# Designing a minibinder for a DUF5615 domain-containing protein

The starting design, a 67-residue minibinder, sits against a DUF5615 domain-containing protein from a Phycisphaerales bacterium. Everything said here about structure and binding comes from computational prediction, not measurement.

Target sequence: MKLLVDQNLPGRLVPALQEWFPGSLHVNEAGLGGARDIEVWNYALSGAFDIMSRDADMAMLAVRKVGDVCVVWVRLGNMPLRALLASIRDALEDVQRALHTRSLRVIEIRAPRA

Starting design: SEEEAREAMKDFFEAMYKTLVKQYIEKHGSVSDEDLKALRKELKKDFEDLEVAPSWNGIGIIYYSVQ

In silico complex, binder last:
Amino acid sequence: MKLLVDQNLPGRLVPALQEWFPGSLHVNEAGLGGARDIEVWNYALSGAFDIMSRDADMAMLAVRKVGDVCVVWVRLGNMPLRALLASIRDALEDVQRALHTRSLRVIEIRAPRA
Amino acid sequence: SEEEAREAMKDFFEAMYKTLVKQYIEKHGSVSDEDLKALRKELKKDFEDLEVAPSWNGIGIIYYSVQ
């Protein structure tokens, strides 16, 4: 499975994804810089991507739209780039395992609770 | 645990509700109390077919299945 990384996540995430999600792209690499959420969604649907995004609007699309696209919703809050990448990297094996189900609409990555 | 899953679903619902209200205001300029009730009711219907899966330790995955 491959991920389309939304505008609100850094392009440096794409190299970090390649071990578990070969073929992943950032929206800028797909020519979708500044695109509306529905345009990103339709690209993902036609290209057989799931989407990784910080945007609650994108997660809402996954709740409401019928399609074979899952949104990996990153809810880690504000943090330095290195911490963000490390947190996402730590989740990637479990995200990949969950995506093999194909029944998923949204996968949330959130900070651990105490 | 079941308690953690229930709280995660509740938190997810509230986040989606806030998003839905924000989108409504962007489209219509304002929102009434009756609109707020209708939006929550509509979102509850969207959530009726969703399930929460177990999360892994330390970082939560919450997946919501299709009908």

The binder's first helix lays F12 and M16 on a hydrophobic target patch that includes M60, V63 and W73. Its second helix pairs E42 and D46 with target R64, and its second strand forms backbone hydrogen bonds with target R105, V106 and E108. Each design below modifies the incumbent, the best design so far, and is compared with it. Changes always refer to binder residues.

## 1. I59G and Y63F

Loop residue I59 only grazes the target, while Y63, in the second strand, rests on target L104. The pair is predicted to be helpful and gives a new incumbent.

G59 has no lasting contact, but F63 reaches target A98 and I107 as well as L104. A ring without a hydroxyl may suit that nonpolar surface, though either change could be responsible.

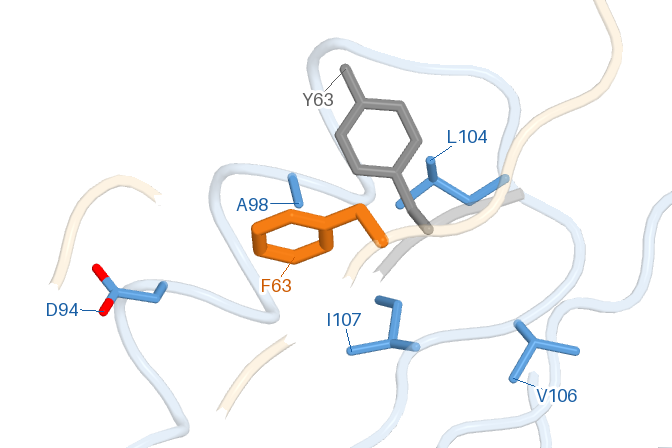
Y63F near target A98, L104 and I107, with the old side chain gray, the new one orange and target residues blue. Each close-up shows one of several predicted models, with close polar atoms joined by dashes; the text goes by what most predictions agree on, which may be fewer bonds.

## 2. N57D and I62Y

Loop residue N57 hydrogen-bonds to target D94. Strand residue I62 touches target E108 and R110 and pairs with the E108 backbone. Computed binding goes up, and both changes are carried forward.

Binder D57 makes no steady contact, while Y62 keeps the backbone bond and lies against R110. Binder T19 also reaches target M60, but the contacts do not clearly explain the gain.

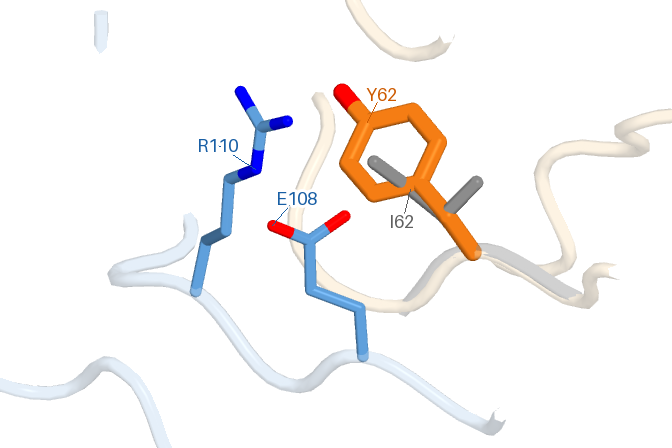
I62Y beside target E108 and R110.

## 3. Y62P and S65D

Both positions are in the second strand, where Y62 engages target E108 and R110 and S65 touches target L104. Computed binding goes down sharply.

Neither replacement holds a contact, and several binder links to target R110 vanish. Proline lacks a backbone NH and fits poorly in strands, so it probably disrupts the pairing. The aspartate may add to the cost.

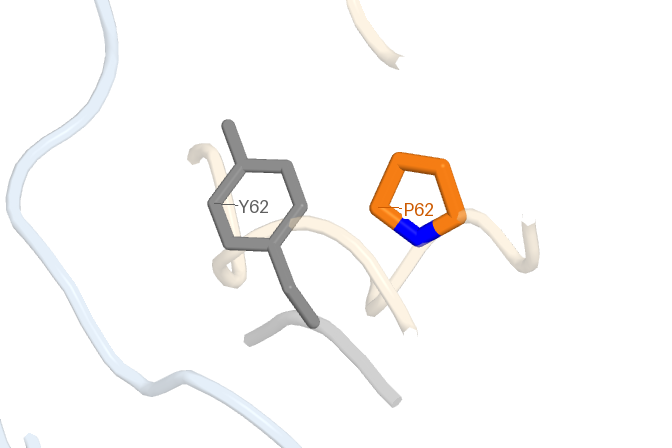
Y62P, with the old binder laid onto the new pose and no target residue close enough to draw.

## 4. T19E and G60I

T19, in the first helix, sits against target A56, D57 and M60. G60, in the second strand, bonds to the backbone of target R110. Together the changes are predicted to be very harmful.

Binder I60 keeps that bond and adds contact with target P112. E19 loses A56 and M60 and brings a negative charge close to target D57, making repulsion the likelier culprit.

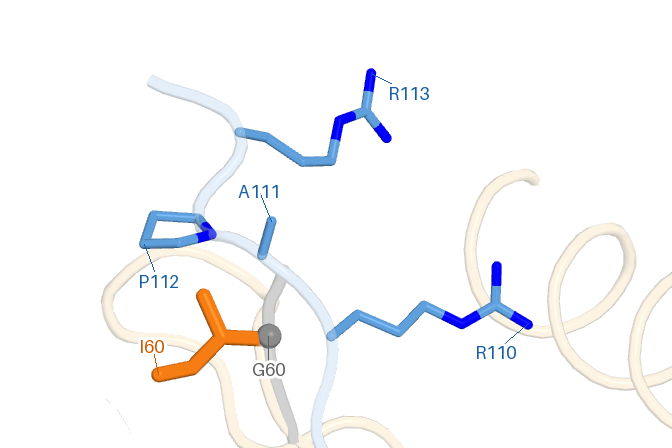
G60I among target R110, A111, P112 and R113.

## 5. D11E, W56P and G60I

D11, in the first helix, forms salt bridges with target R75 and R110 but lies near the like-charged E108. Loop residue W56 has no stable contact, and G60 pairs with target R110. Computed binding goes up, making this design the incumbent.

The pose shifts. E11 keeps the R110 bridge without crowding E108, I60 settles on target A91, and binder P56 and D57 hydrogen-bond to target R113 through their backbones. The strand appears to slide by one residue, with binder I61 taking over the pairing with target E108 and Y62 now facing target A98, L104 and I107. Proline may steady the loop, but no change can be credited alone. G60I is evidently tolerable in this company, which adds to the suspicion on T19E in design 4.

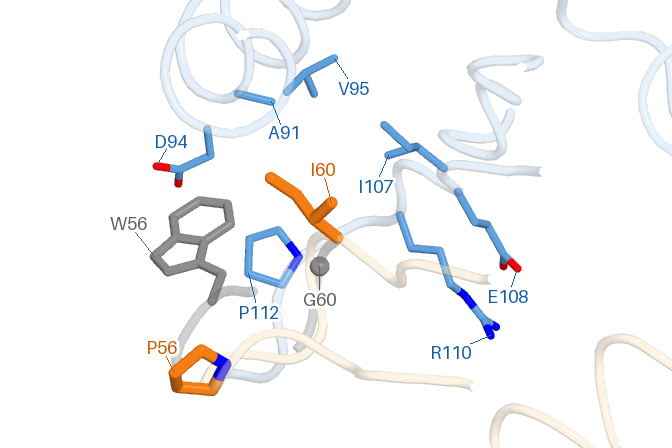
G60I and W56P, with target residues including A91, D94, R110 and P112.

## 6. T19I and L43M

T19 contacts target A56, D57 and M60, and L43, in the second helix, also leans on M60. The combination is predicted to be harmful.

I19 loses M60, M43 only brushes it, and binder M16 leaves target V63. The shape of these side chains seems to matter more than added hydrophobicity.

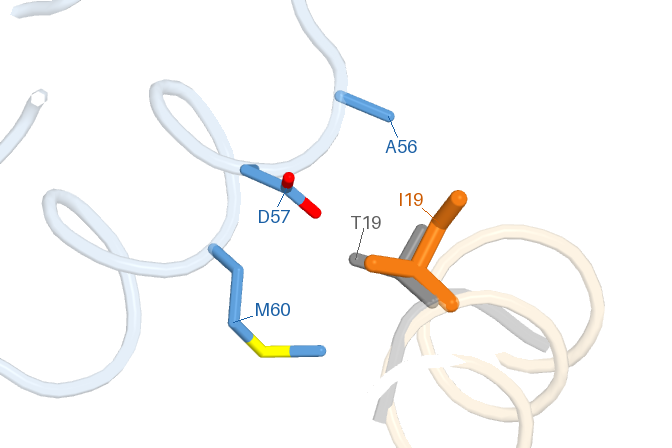
T19I next to target A56, D57 and M60.

## 7. L50W and I61R

L50, in the first strand, touches target R105. I61 pairs with the target E108 backbone and lies against E108 and R110. The changes are predicted to be harmless, but with no real gain the incumbent stays.

W50 adds contact with target V63. R61 forms a salt bridge with E108 but sits near the positive R110, and binder L43 loses target M60. Gains and losses may simply cancel.

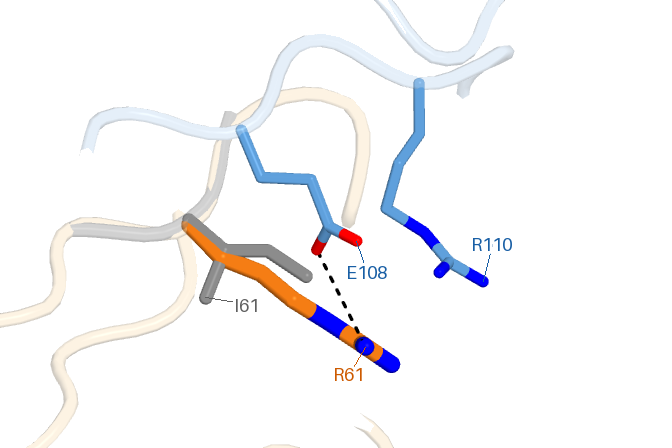
I61R with target E108 and R110.

## 8. Q23N and L43F

Q23, in the first helix, hydrogen-bonds to target D57, and L43 rests on target M60. Computed binding goes down.

N23 keeps the hydrogen bond, and F43 touches both M60 and target R64. However, binder E42 loses its bridge to R64, perhaps disturbed by the ring, and binder S65 loses its backbone bond to target S103.

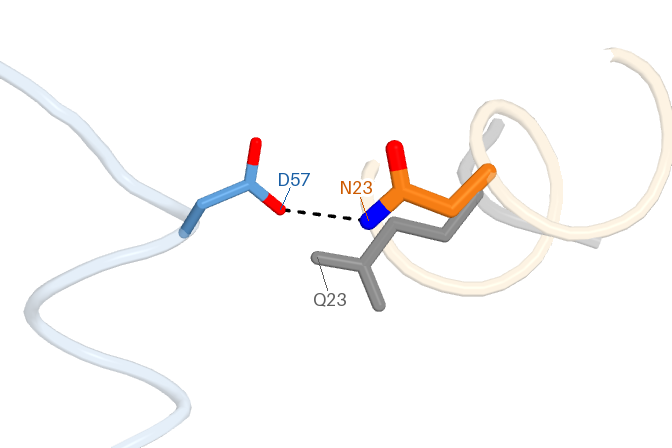
Q23N beside target D57.

## 9. Y62L and S65Q

Y62 covers target A98, L104 and I107. S65 pairs with the target S103 backbone and hydrogen-bonds to target R105. These substitutions are predicted to be harmful.

L62 touches the same residues as tyrosine, though it may cover them less fully. Q65 holds R105 but loses the S103 pairing, which could loosen the end of the strand.

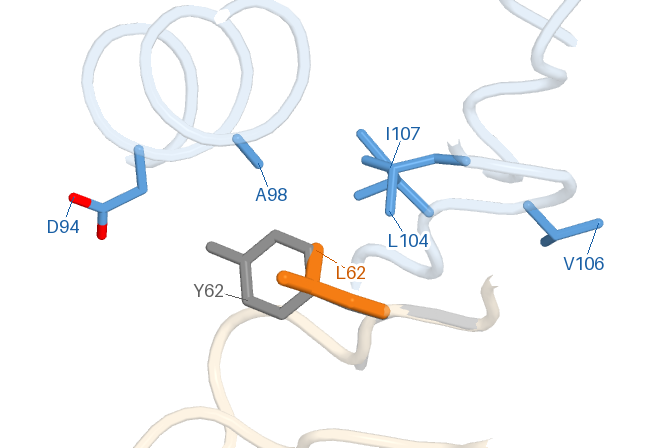
Y62L facing target A98, L104 and I107.

## 10. T19V, L43E and D57N

T19 and L43 both meet target M60, while binder D57 touches target P112 and pairs with the R113 backbone. The result is a large drop in computed binding.

V19 retains threonine's contacts, but E43 and N57 hold none, and binder Q23 loses its bond to target D57. Replacing a hydrophobic contact with a charge is a plausible cause, as is releasing the loop.

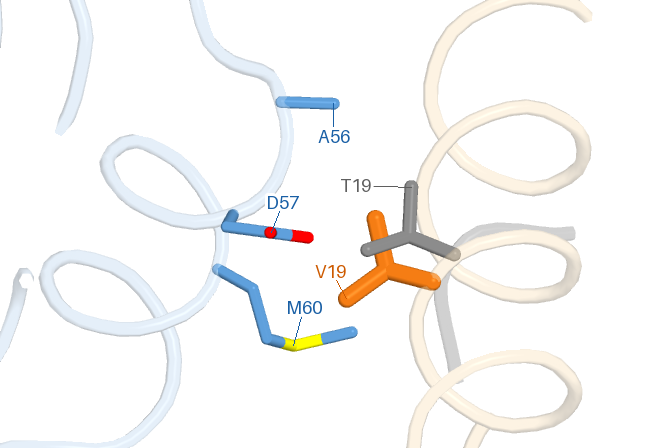
T19V against target A56, D57 and M60.

## 11. E11Q and G58E

E11 forms a salt bridge with target R110, and loop residue G58 skims target R110, A111 and R113. This design's computed binding goes down steeply.

The pose moves, Q11 offers R110 a neutral hydrogen bond, and E58 finds no partner. Binder M16, T19 and L50 each lose a contact. Both the missing charge and the loss of glycine's flexibility could contribute.

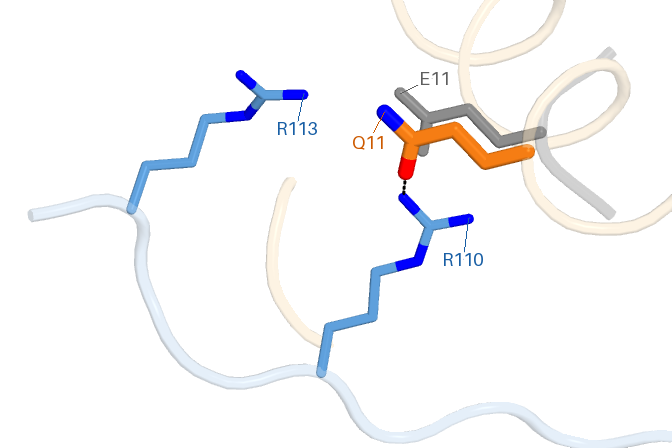
E11Q near target R110 and R113.

## 12. F47W and Y62W

F47, in the second helix, contacts target V63, and Y62 lies on target A98, L104 and I107. Introducing both tryptophans is predicted to be strongly harmful.

W47 still meets V63, but W62 loses L104, binder M16 leaves V63, and binder D57 trades target P112 and R113 for a spot near the acidic D94. The larger rings may keep the binder from seating properly.

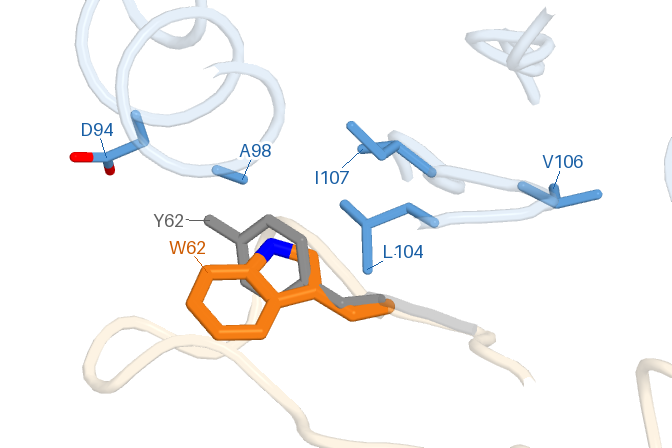
Y62W with target A98, L104 and I107.

## 13. E11S, D46K and F63R

E11 and D46 form salt bridges with target R110 and R64, respectively. F63 rests on target V106 and pairs with the backbone of R105 and V106. Computed binding goes far down.

No reliable pose emerges, so the new contacts are unknown. Chemically, the changes remove both bridging acids and put positive charge where the incumbent faces arginines and a valine.

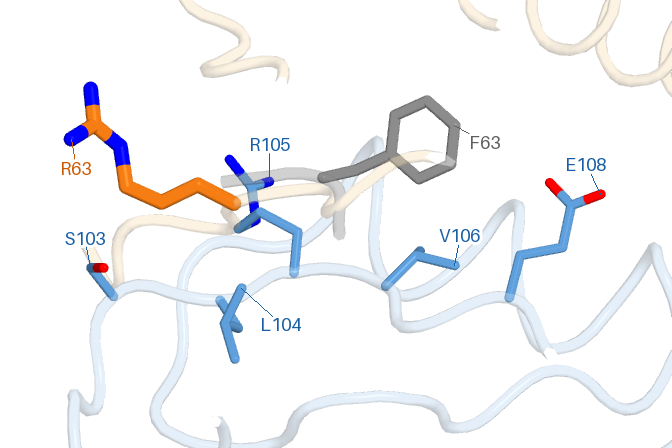
F63R near target R105, V106 and E108, with the variant laid onto the earlier design's pose.

## 14. F12H and E42S

F12 nestles among target V63, W73 and V106, and E42 bridges to target R64. The prediction is that these changes are severely harmful.

The binder cannot be placed with confidence. Polar histidine is probably a poor match for the hydrophobic patch, and serine cannot supply the salt bridge.

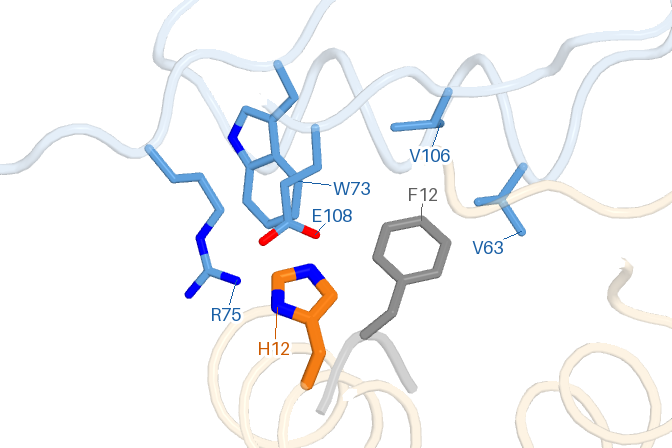
F12H among target V63, W73 and V106, with the variant laid onto the earlier design's pose.

## 15. G59R and I60Y

G59 pairs with the target R110 backbone, and I60 touches target A91. With both replaced, computed binding goes down.

R59 adds a salt bridge to target D94, and Y60 spreads over target A91, D94, I107 and I109. Meanwhile, binder M16, T19 and Q23 each lose a contact, suggesting that the added bulk comes at the first helix's expense.

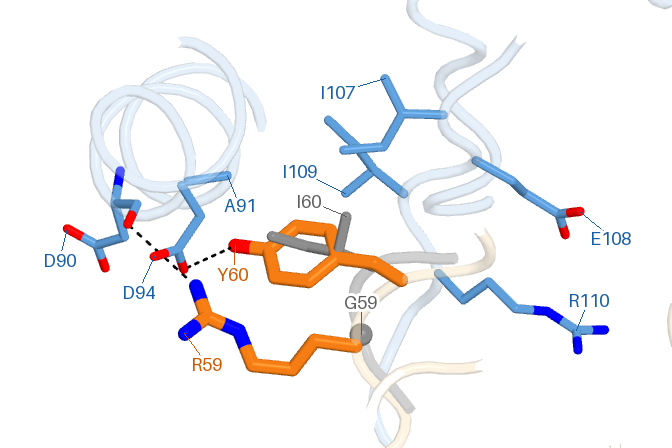
I60Y and G59R near target D90, A91, D94, I107 and I109.

## 16. A15I and S65F

A15, in the first helix, makes only glancing contact with target W73 and R75, while S65 hydrogen-bonds to target S103 and R105. The two changes are predicted to be harmful.

I15 meets W73 and F65 meets target L104, but the pose shifts, serine's hydrogen bonds disappear, and binder D57 lets go of target P112 and R113. The new packing apparently does not repay those losses.

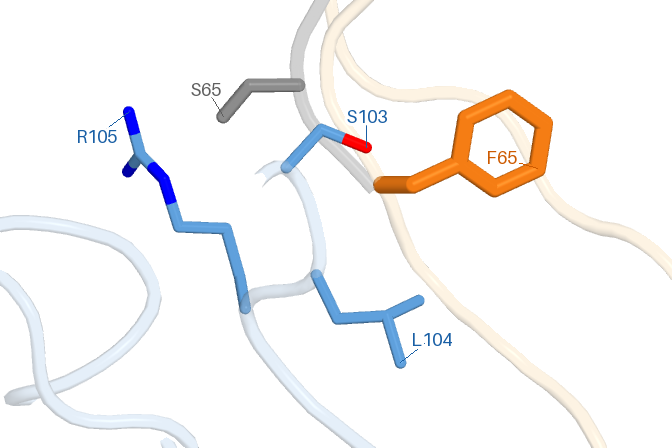
S65F beside target S103, L104 and R105.

## 17. D46E and L50Q

D46 forms a salt bridge with target R64, and L50 lies against target R105. Computed binding goes down by a wide margin.

E46 preserves the bridge, but Q50 has no steady contact. Binder L43 also loses target M60, and binder D57 loses target P112 and R113. Position 50 may need a hydrophobic side chain, although the longer acid could share the blame.

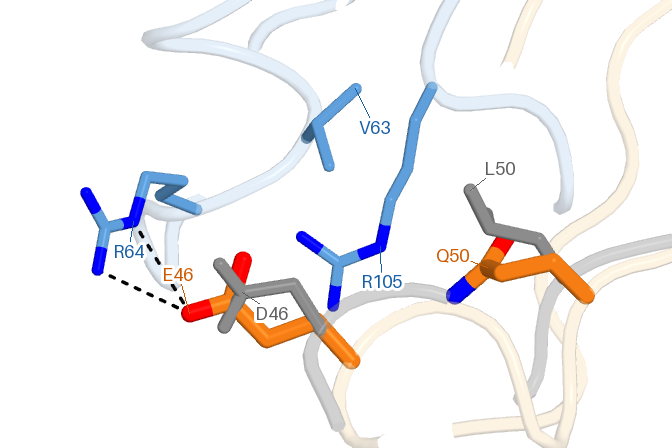
D46E and L50Q with target V63, R64 and R105.

## The best design

Design 5 is the best overall, carrying D11E, W56P, N57D, I59G, G60I, I62Y and Y63F. Its interface is confidently modelled, and its predicted binding is far better than the starting design's.

Final sequence: SEEEAREAMKEFFEAMYKTLVKQYIEKHGSVSDEDLKALRKELKKDFEDLEVAPSPDGGIIYFYSVQ

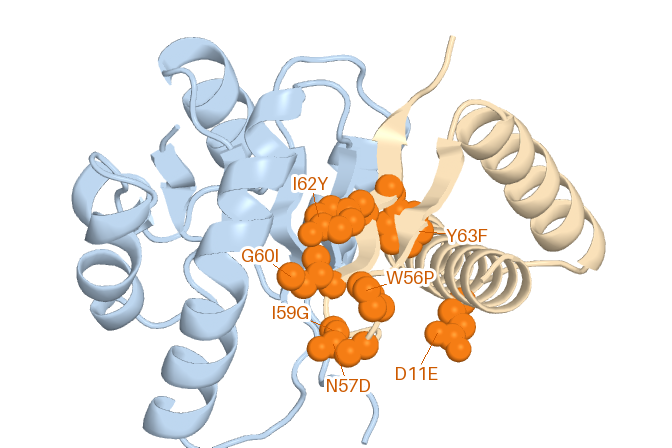
The final complex, with the target pale blue, the binder pale orange and side chains that differ from the start as orange spheres.

## What this target wants

Since the changes come in groups, preferences at single positions are inferences. The predictions favor hydrophobic binder residues F12, M16, L43 and F47 on the target patch around M60, V63 and W73, with a small, uncharged T19 and a hydrogen-bonding Q23 beside target D57. They also favor acids at binder positions 11, 42 and 46, facing target R110 and R64, and a hydrophobic residue at 50 against target R105.

Along the target's strand, the preferred binder keeps its backbone pairing through G59, I61, F63 and S65. It places I60 on target A91 and Y62 on target A98, L104 and I107, while its P56 and D57 hold target R113.

The predictions argue against proline in the pairing strand, an acid at binder position 19, polar residues on the hydrophobic patch, and loss of the bridging acids. Larger side chains also warrant caution, because their added contacts often coincide with losses elsewhere in the interface.